# Mutating a nanobody against a Lactococcus LytTR protein

The starting design is a 114-residue nanobody (VHH), modelled on an HTH LytTR-type domain-containing protein from Lactococcus. Everything said here about structures and binding comes from computation, not measurement.

Target sequence: MDTQIKIALCHDEAVSLIRQQNLISMILRDMKIYNFSIKLFCCANTLLEAKEGFDLIFLDTTLSETHAFKLADSLVNQHNYLKIIYVSSELTLSQDSLRHHAFRFLSKPLQYDDLKEALATFLRFQSEHQISLCFEQKQIRRVWLNEIIYVEAIEKQSEFYFVDNSCFVDNKRLKYWRDYLANYPLFYSESRLHIINLKEIVCLNNETKEVEFKDFSISLSRREFTKLKKILLDQ

Starting design: QVQLVESGGGLVQAEGSLRLSCLVSGDTSRTNFMGWYRQAPGKQREFVARIWASGSIYYADSVRGRFTISKDNSKKTLYLQMGSLQPEDTAVYYCRLHRGTSYWGQGTQVTVSS

Computed backbone of the complex, before any changes:
Amino acid sequence: MDTQIKIALCHDEAVSLIRQQNLISMILRDMKIYNFSIKLFCCANTLLEAKEGFDLIFLDTTLSETHAFKLADSLVNQHNYLKIIYVSSELTLSQDSLRHHAFRFLSKPLQYDDLKEALATFLRFQSEHQISLCFEQKQIRRVWLNEIIYVEAIEKQSEFYFVDNSCFVDNKRLKYWRDYLANYPLFYSESRLHIINLKEIVCLNNETKEVEFKDFSISLSRREFTKLKKILLDQ
Amino acid sequence: QVQLVESGGGLVQAEGSLRLSCLVSGDTSRTNFMGWYRQAPGKQREFVARIWASGSIYYADSVRGRFTISKDNSKKTLYLQMGSLQPEDTAVYYCRLHRGTSYWGQGTQVTVSS
Repeated sequence: MDTQIKIALCHDEAVSLIRQQNLISMILRDMKIYNFSIKLFCCANTLLEAKEGFDLIFLDTTLSETHAFKLADSLVNQHNYLKIIYVSSELTLSQDSLRHHAFRFLSKPLQYDDLKEALATFLRFQSEHQISLCFEQKQIRRVWLNEIIYVEAIEKQSEFYFVDNSCFVDNKRLKYWRDYLANYPLFYSESRLHIINLKEIVCLNNETKEVEFKDFSISLSRREFTKLKKILLDQ
Repeated sequence: QVQLVESGGGLVQAEGSLRLSCLVSGDTSRTNFMGWYRQAPGKQREFVARIWASGSIYYADSVRGRFTISKDNSKKTLYLQMGSLQPEDTAVYYCRLHRGTSYWGQGTQVTVSS
């Protein structure tokens, strides 16, 4: 099942926005990607106030790199896993763009092949860093790996806990997710009962043998706690 | 040790209401959340509602707007007020308390007839 890809374009000139929209749409359709939306913003403030979650934002730097970089910093703070593509008339790749969350930097006029490469790379990143959770073939939730705090077994299912304090019960057993997530160093996946996002650990409590996250804690066996402690100290 | 005992289940007609209770005994300090889950015959156990220690409440989409979770700390009781019940709500309902690990009740049967 396809999750809709949400794209925003931010440029102060409406003709440029429409032209970019048409080119992006054409390229996505040529790549057989049909489930997407592209929203156009003529003003940075309107984009900052938008309530939608965007996966990819195109920011024009022609008027001011400094303004675009500040906007990107704010947007990334509002959106988890957001990727930013900068677009500019005046181009070399700026080292400052890397400090300001650049996924790609494209020169105008936008060329089909350059934009296709950027979009293809973004789509590959999405497929490598998102998973689809499913309950009884009725409820589907696509999530980014870094949204996951913790996964635990519930009967023959897996319950996922997310950074926004929501949860989802997935059809598949914890073993399935252990084997899958073992490919990602972000997770401690060696427990029969738990999968833990290492970056979400706030503290290890030696007295209680608990792993503390921002808003809750879990108990581990003495063996598992010692093993996790070694992993964290070696980082 | 923590023990959980559910009550309040029974037979009710469609569009009816029930209130489930979960009496908690034992040490409840450092509770992360409490919640309700359900399991229909031949189905997997499904999340229904959760209340975090902070007071934040979450519902499954299938019950949002019809069910209300609440707790009374003085009585050490978790509640699930179920309204507008449909036959699809028929299940064994389980209380859960998460305190470093999870504690589960034995369940209470809810049957909704059409």

Numbering is sequential along each chain rather than by an antibody scheme. Residues are the binder's unless marked as the target's.

The nanobody lies across the target's strands using both framework and CDRs. Framework Y37 and W104 rest on target I154, and R45 pairs with target E155. CDR1's N32 and CDR2's W52 meet target F216, with Y58 near target S166. In CDR3, R96 forms salt bridges with target E152 and E159, while G100 reaches target S219.

## Round 1: G100A

Q: What does adding a methyl group in CDR3 do?

A: G100A leaves predicted binding essentially unchanged. Alanine keeps glycine's backbone-to-backbone hydrogen bond with target S219 and adds no contact. The starting design remains the working design.

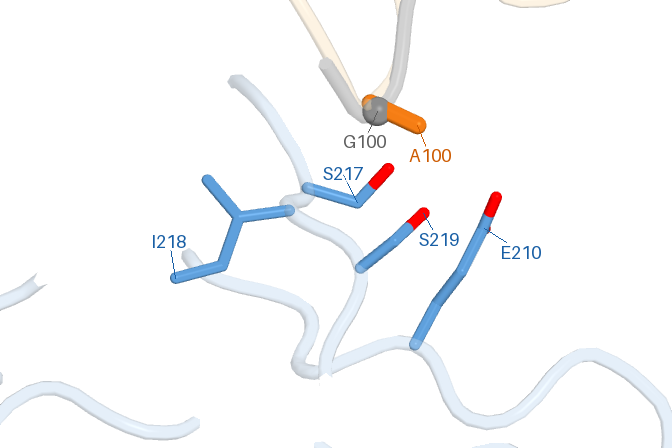
G100A beside target E210 and S217–S219, with the old side chain gray, the new one orange and target residues blue. The close-ups each come from a single predicted structure, whose polar contacts are dashed; the discussion ignores those that don't recur across predictions.

## Round 2: R50I

Q: How does isoleucine compare with arginine in CDR2?

A: R50I improves predicted binding and enters the working design. Arginine lay against target C167, which isoleucine only grazes. The arginine had no salt bridge, so a compact, uncharged side chain may be easier to accommodate.

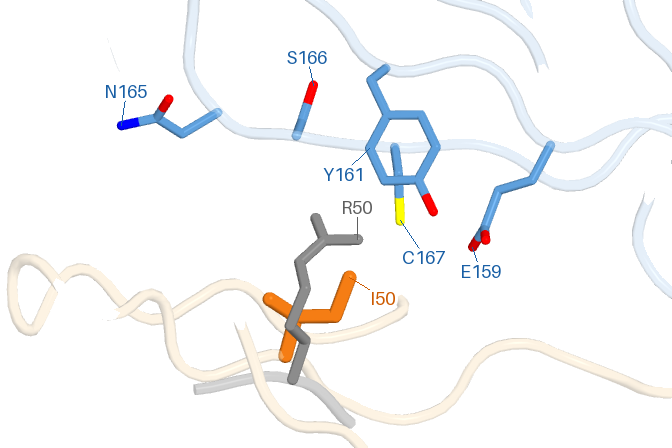
R50I near target E159, Y161 and N165–C167.

## Round 3: W52F

Q: What happens with a smaller aromatic at 52?

A: With W52F, computed binding goes down sharply. Tryptophan rests against target Y161, N165 and F216 and hydrogen-bonds to the backbone of target N165. Phenylalanine has less surface and no ring NH, which may be why the variant cannot be placed reliably.

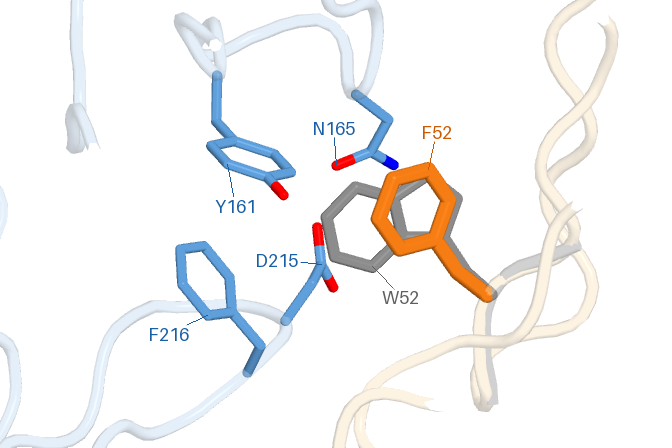
W52F laid onto the earlier pose, with target Y161, N165, D215 and F216.

## Round 4: N32Q

Q: What follows from lengthening a CDR1 amide?

A: N32Q makes the modelled interaction much stronger and is carried forward. Glutamine keeps asparagine's contact with target F216 and its hydrogen bond to the target S217 backbone, and also bonds to that serine's side chain, probably through its longer reach. H98 and G100 gain hydrogen bonds to target S217 and S219 respectively, and R45 settles against target I154.

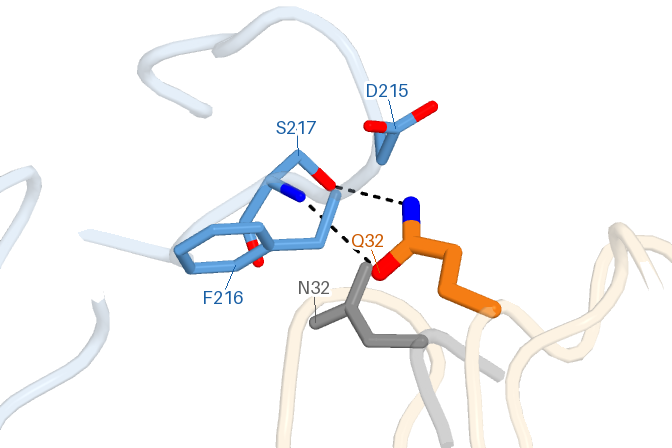
N32Q beside target D215, F216 and S217.

## Round 5: G100A

Q: How does alanine at 100 fare alongside I50 and Q32?

A: G100A is now a far poorer predicted binder, with no dependable placement. G100's backbone now bonds to both the backbone and side chain of target S219. That closer fit might leave less room for the methyl tolerated in round 1.

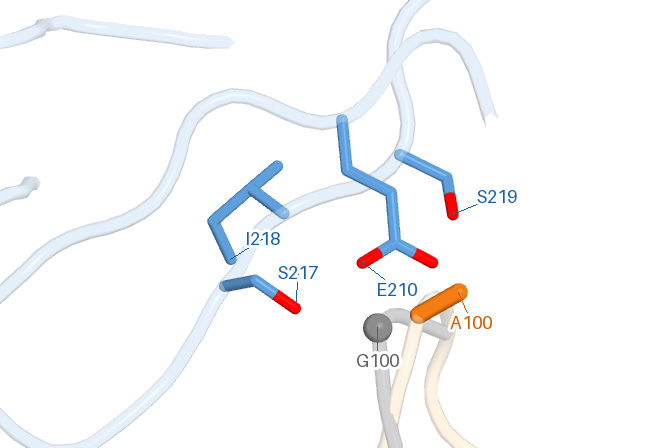
G100A laid onto the earlier pose, with target E210 and S217–S219.

## Round 6: T31I

Q: What does a greasier side chain at 31 do?

A: T31I is predicted to diminish binding greatly, leaving the binder's position uncertain. Threonine has no lasting contact with the target, so contacts do not explain this.

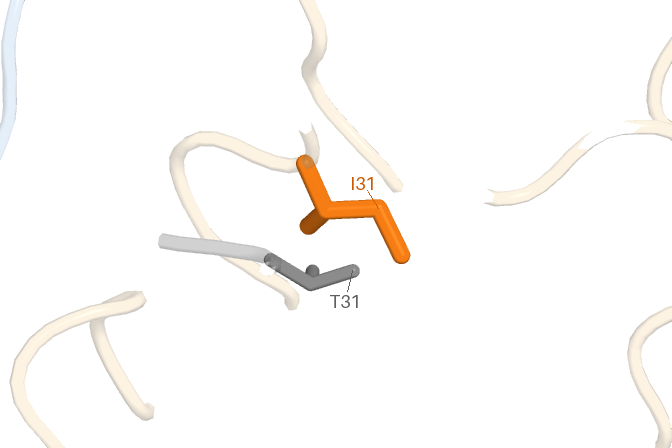
T31I, with no target residue close enough to draw.

## Round 7: I57T+R99A

Q: What comes of mutating CDR2 and CDR3 together?

A: I57T+R99A raises computed binding, and both mutations join the working design. Neither position touches the target consistently before or after, and T101 loses a hydrogen bond to target S219. The gain is unexplained and cannot be assigned to either mutation alone.

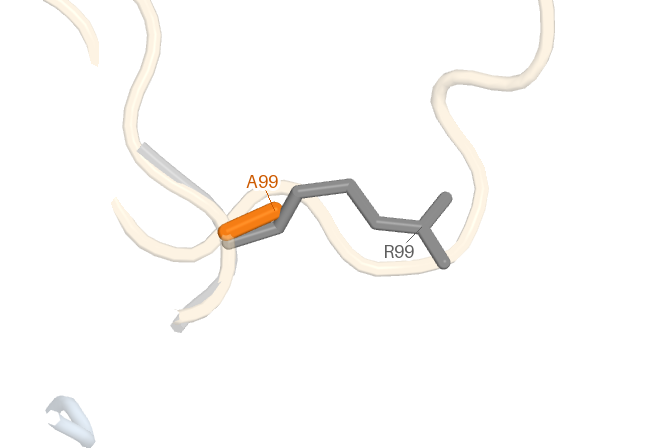
R99A, with no target residue near enough to show.

## Round 8: Y58S

Q: How does serine compare with tyrosine at 58?

A: Y58S greatly reduces predicted binding. Tyrosine leans on target S166, whereas serine merely brushes target N165, and Q44 loses its hold on target N171. The ring may help seat the wider interface.

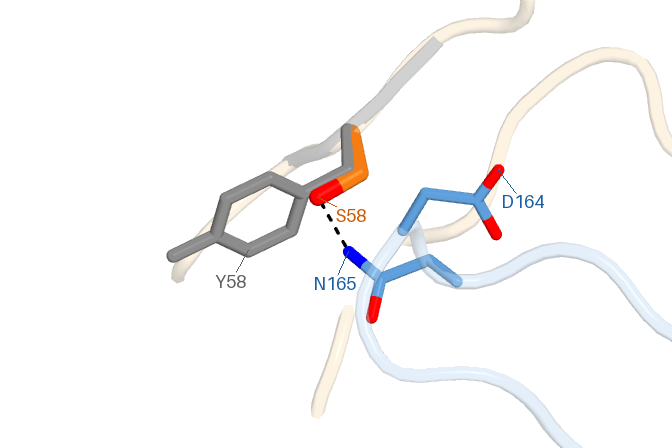
Y58S with target D164 and N165, the old binder laid onto the new pose.

## Round 9: I50Y

Q: What about an aromatic at 50?

A: The modelled interaction gets much weaker with I50Y. Where isoleucine skims target N165 and C167, tyrosine presses on target Y161 and C167 and hydrogen-bonds to target E159. However, Q32 loses packing against target S217, and Q44 its hydrogen bond to target N171. As with arginine, bulk here may cost more than its contacts return.

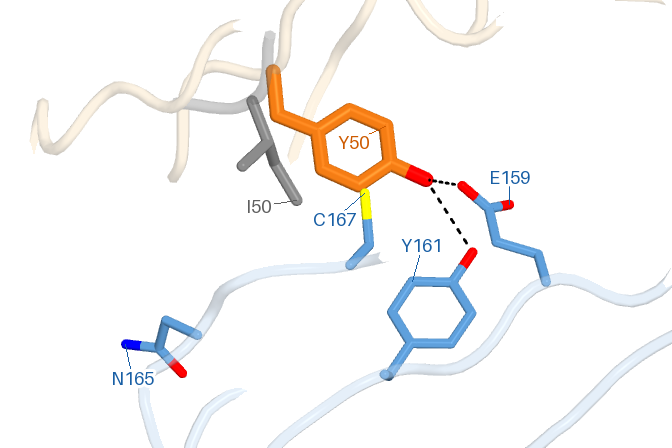
I50Y among target E159, Y161, N165 and C167.

## Round 10: R96M+G100Q

Q: How does the design respond to this CDR3 pair?

A: R96M+G100Q yields a much poorer predicted binder in a different pose. R96's salt bridges and its hydrogen bond to target Y161 vanish, as do G100's bonds to target S219. Instead, M96 grazes target L98 and Q100 lies on target F103. Losing the charge opposite the glutamates plausibly matters, but neither mutation is isolated.

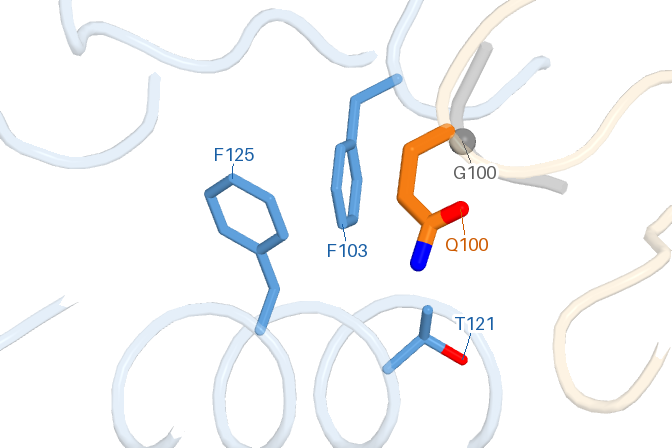
G100Q with target F103, T121 and F125, the old binder laid onto the new pose.

## Round 11: Q32N

Q: What does asparagine at 32 do in this background?

A: Q32N reduces predicted binding. Asparagine retains target F216 and the target S217 backbone bond but loses the other contacts with that serine. Although Y58 picks up target C167, F33 leaves target F216 and Q44 leaves target N171. As in round 4, the longer amide seems to fit better.

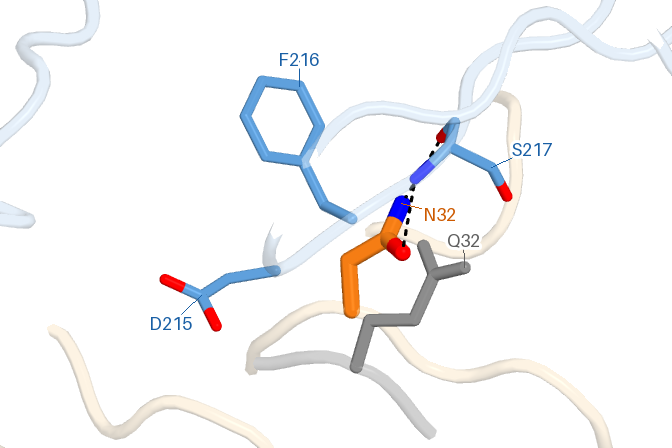
Q32N next to target D215, F216 and S217.

## Round 12: W52N

Q: How does a small polar residue fare at 52?

A: Computed binding falls steeply with W52N, and no convincing pose emerges. Asparagine can donate a hydrogen bond, but probably cannot span target N165, D215 and F216 as tryptophan does.

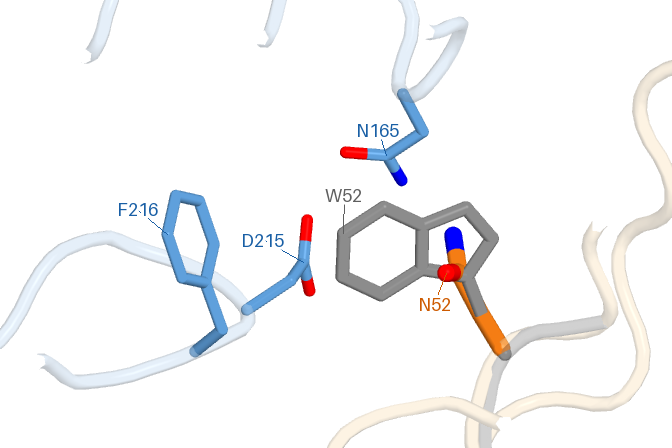
W52N laid onto the earlier pose, with target N165, D215 and F216.

## Round 13: Y58I

Q: What does a branched hydrophobe do at 58?

A: Y58I is predicted to diminish binding severely, and the binder has no settled position. Like serine, isoleucine lacks the flat ring that rests on target S166, suggesting that hydrophobicity alone is insufficient.

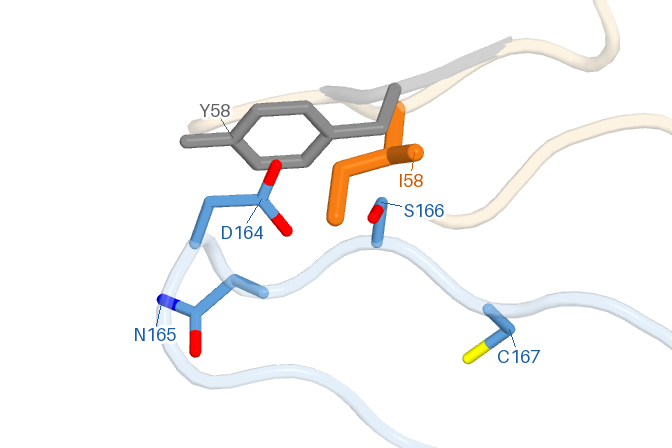
Y58I laid onto the earlier pose, with target D164–C167.

## Round 14: T31I

Q: How does isoleucine at 31 behave alongside T57 and A99?

A: This time T31I leaves predicted binding about the same, and it is not kept. Neither side chain holds a target contact, though Q44 loses packing against target N171. The contacts do not account for the contrast with round 6.

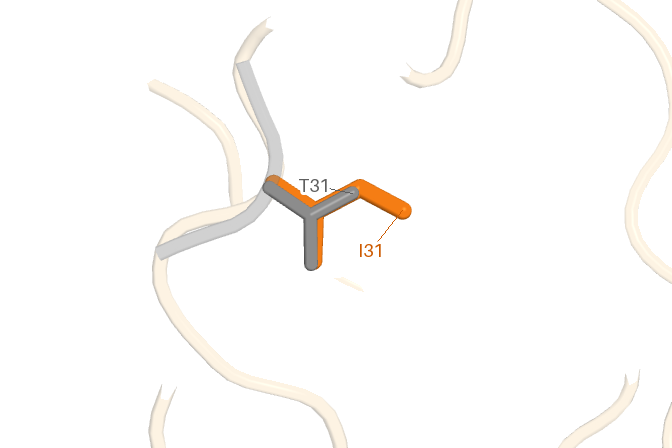
T31I, with no target residue within drawing range.

## Round 15: Y58M+G100A

Q: What happens when 58 and 100 change together?

A: Y58M+G100A makes the modelled interaction far weaker and changes the pose. The contacts with target S166 and S219 give way to M58 on target L204 and A100 glancing off target K199. Either mutation could be responsible.

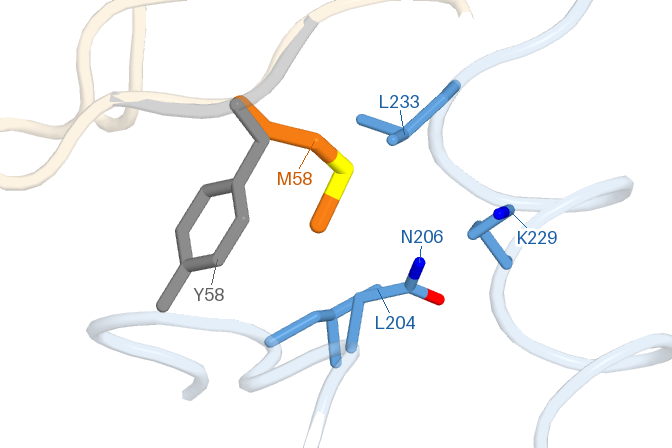
Y58M with target L204, N206, K229 and L233, the old binder laid onto the new pose.

## Round 16: W52F

Q: How does phenylalanine at 52 fare in the current working design?

A: W52F again reduces predicted binding drastically, with no trustworthy placement. Tryptophan covers target N165, D215 and F216 and bonds to the target N165 backbone. Given rounds 3 and 12, its breadth and ring NH may both matter.

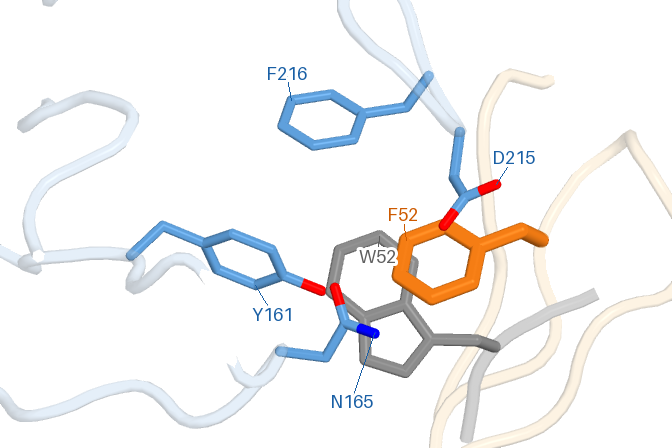
W52F with target Y161, N165, D215 and F216.

## The final design

The best design, from round 7, carries N32Q+R50I+I57T+R99A. It is a far better predicted binder than the start, with a confidently modelled interface.

Final sequence: QVQLVESGGGLVQAEGSLRLSCLVSGDTSRTQFMGWYRQAPGKQREFVAIIWASGSTYYADSVRGRFTISKDNSKKTLYLQMGSLQPEDTAVYYCRLHAGTSYWGQGTQVTVSS

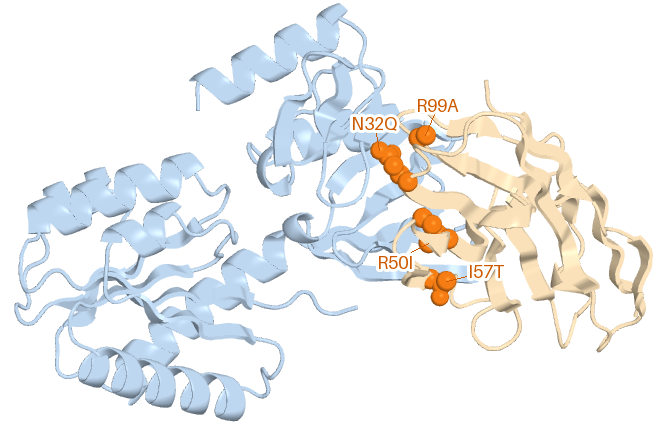
The final complex, with the target pale blue, the binder pale orange and side chains that differ from the start as orange spheres.

## What this target wants

The predictions favor glutamine at 32 to reach target S217, tryptophan at 52 to span target N165 to F216, and tyrosine at 58 against target S166. Position 50 does best with compact, uncharged isoleucine. Glycine is safest at 100, where the backbone meets target S219.

R96 supplies a positive charge opposite target E152 and E159, though it is never mutated alone. Other contacts are untested: R30 and R45 pair with target E210 and E155, aromatic F33, Y37, F47 and W104 cover the strands, and Q44 reaches target N171.

The predictions argue against shrinking 52 or 58, shortening 32, or putting bulk at 50, even when that bulk adds contacts. They also advise against assuming that alanine at 100 or isoleucine at 31 is harmless, since each is neutral in one background and very costly in another.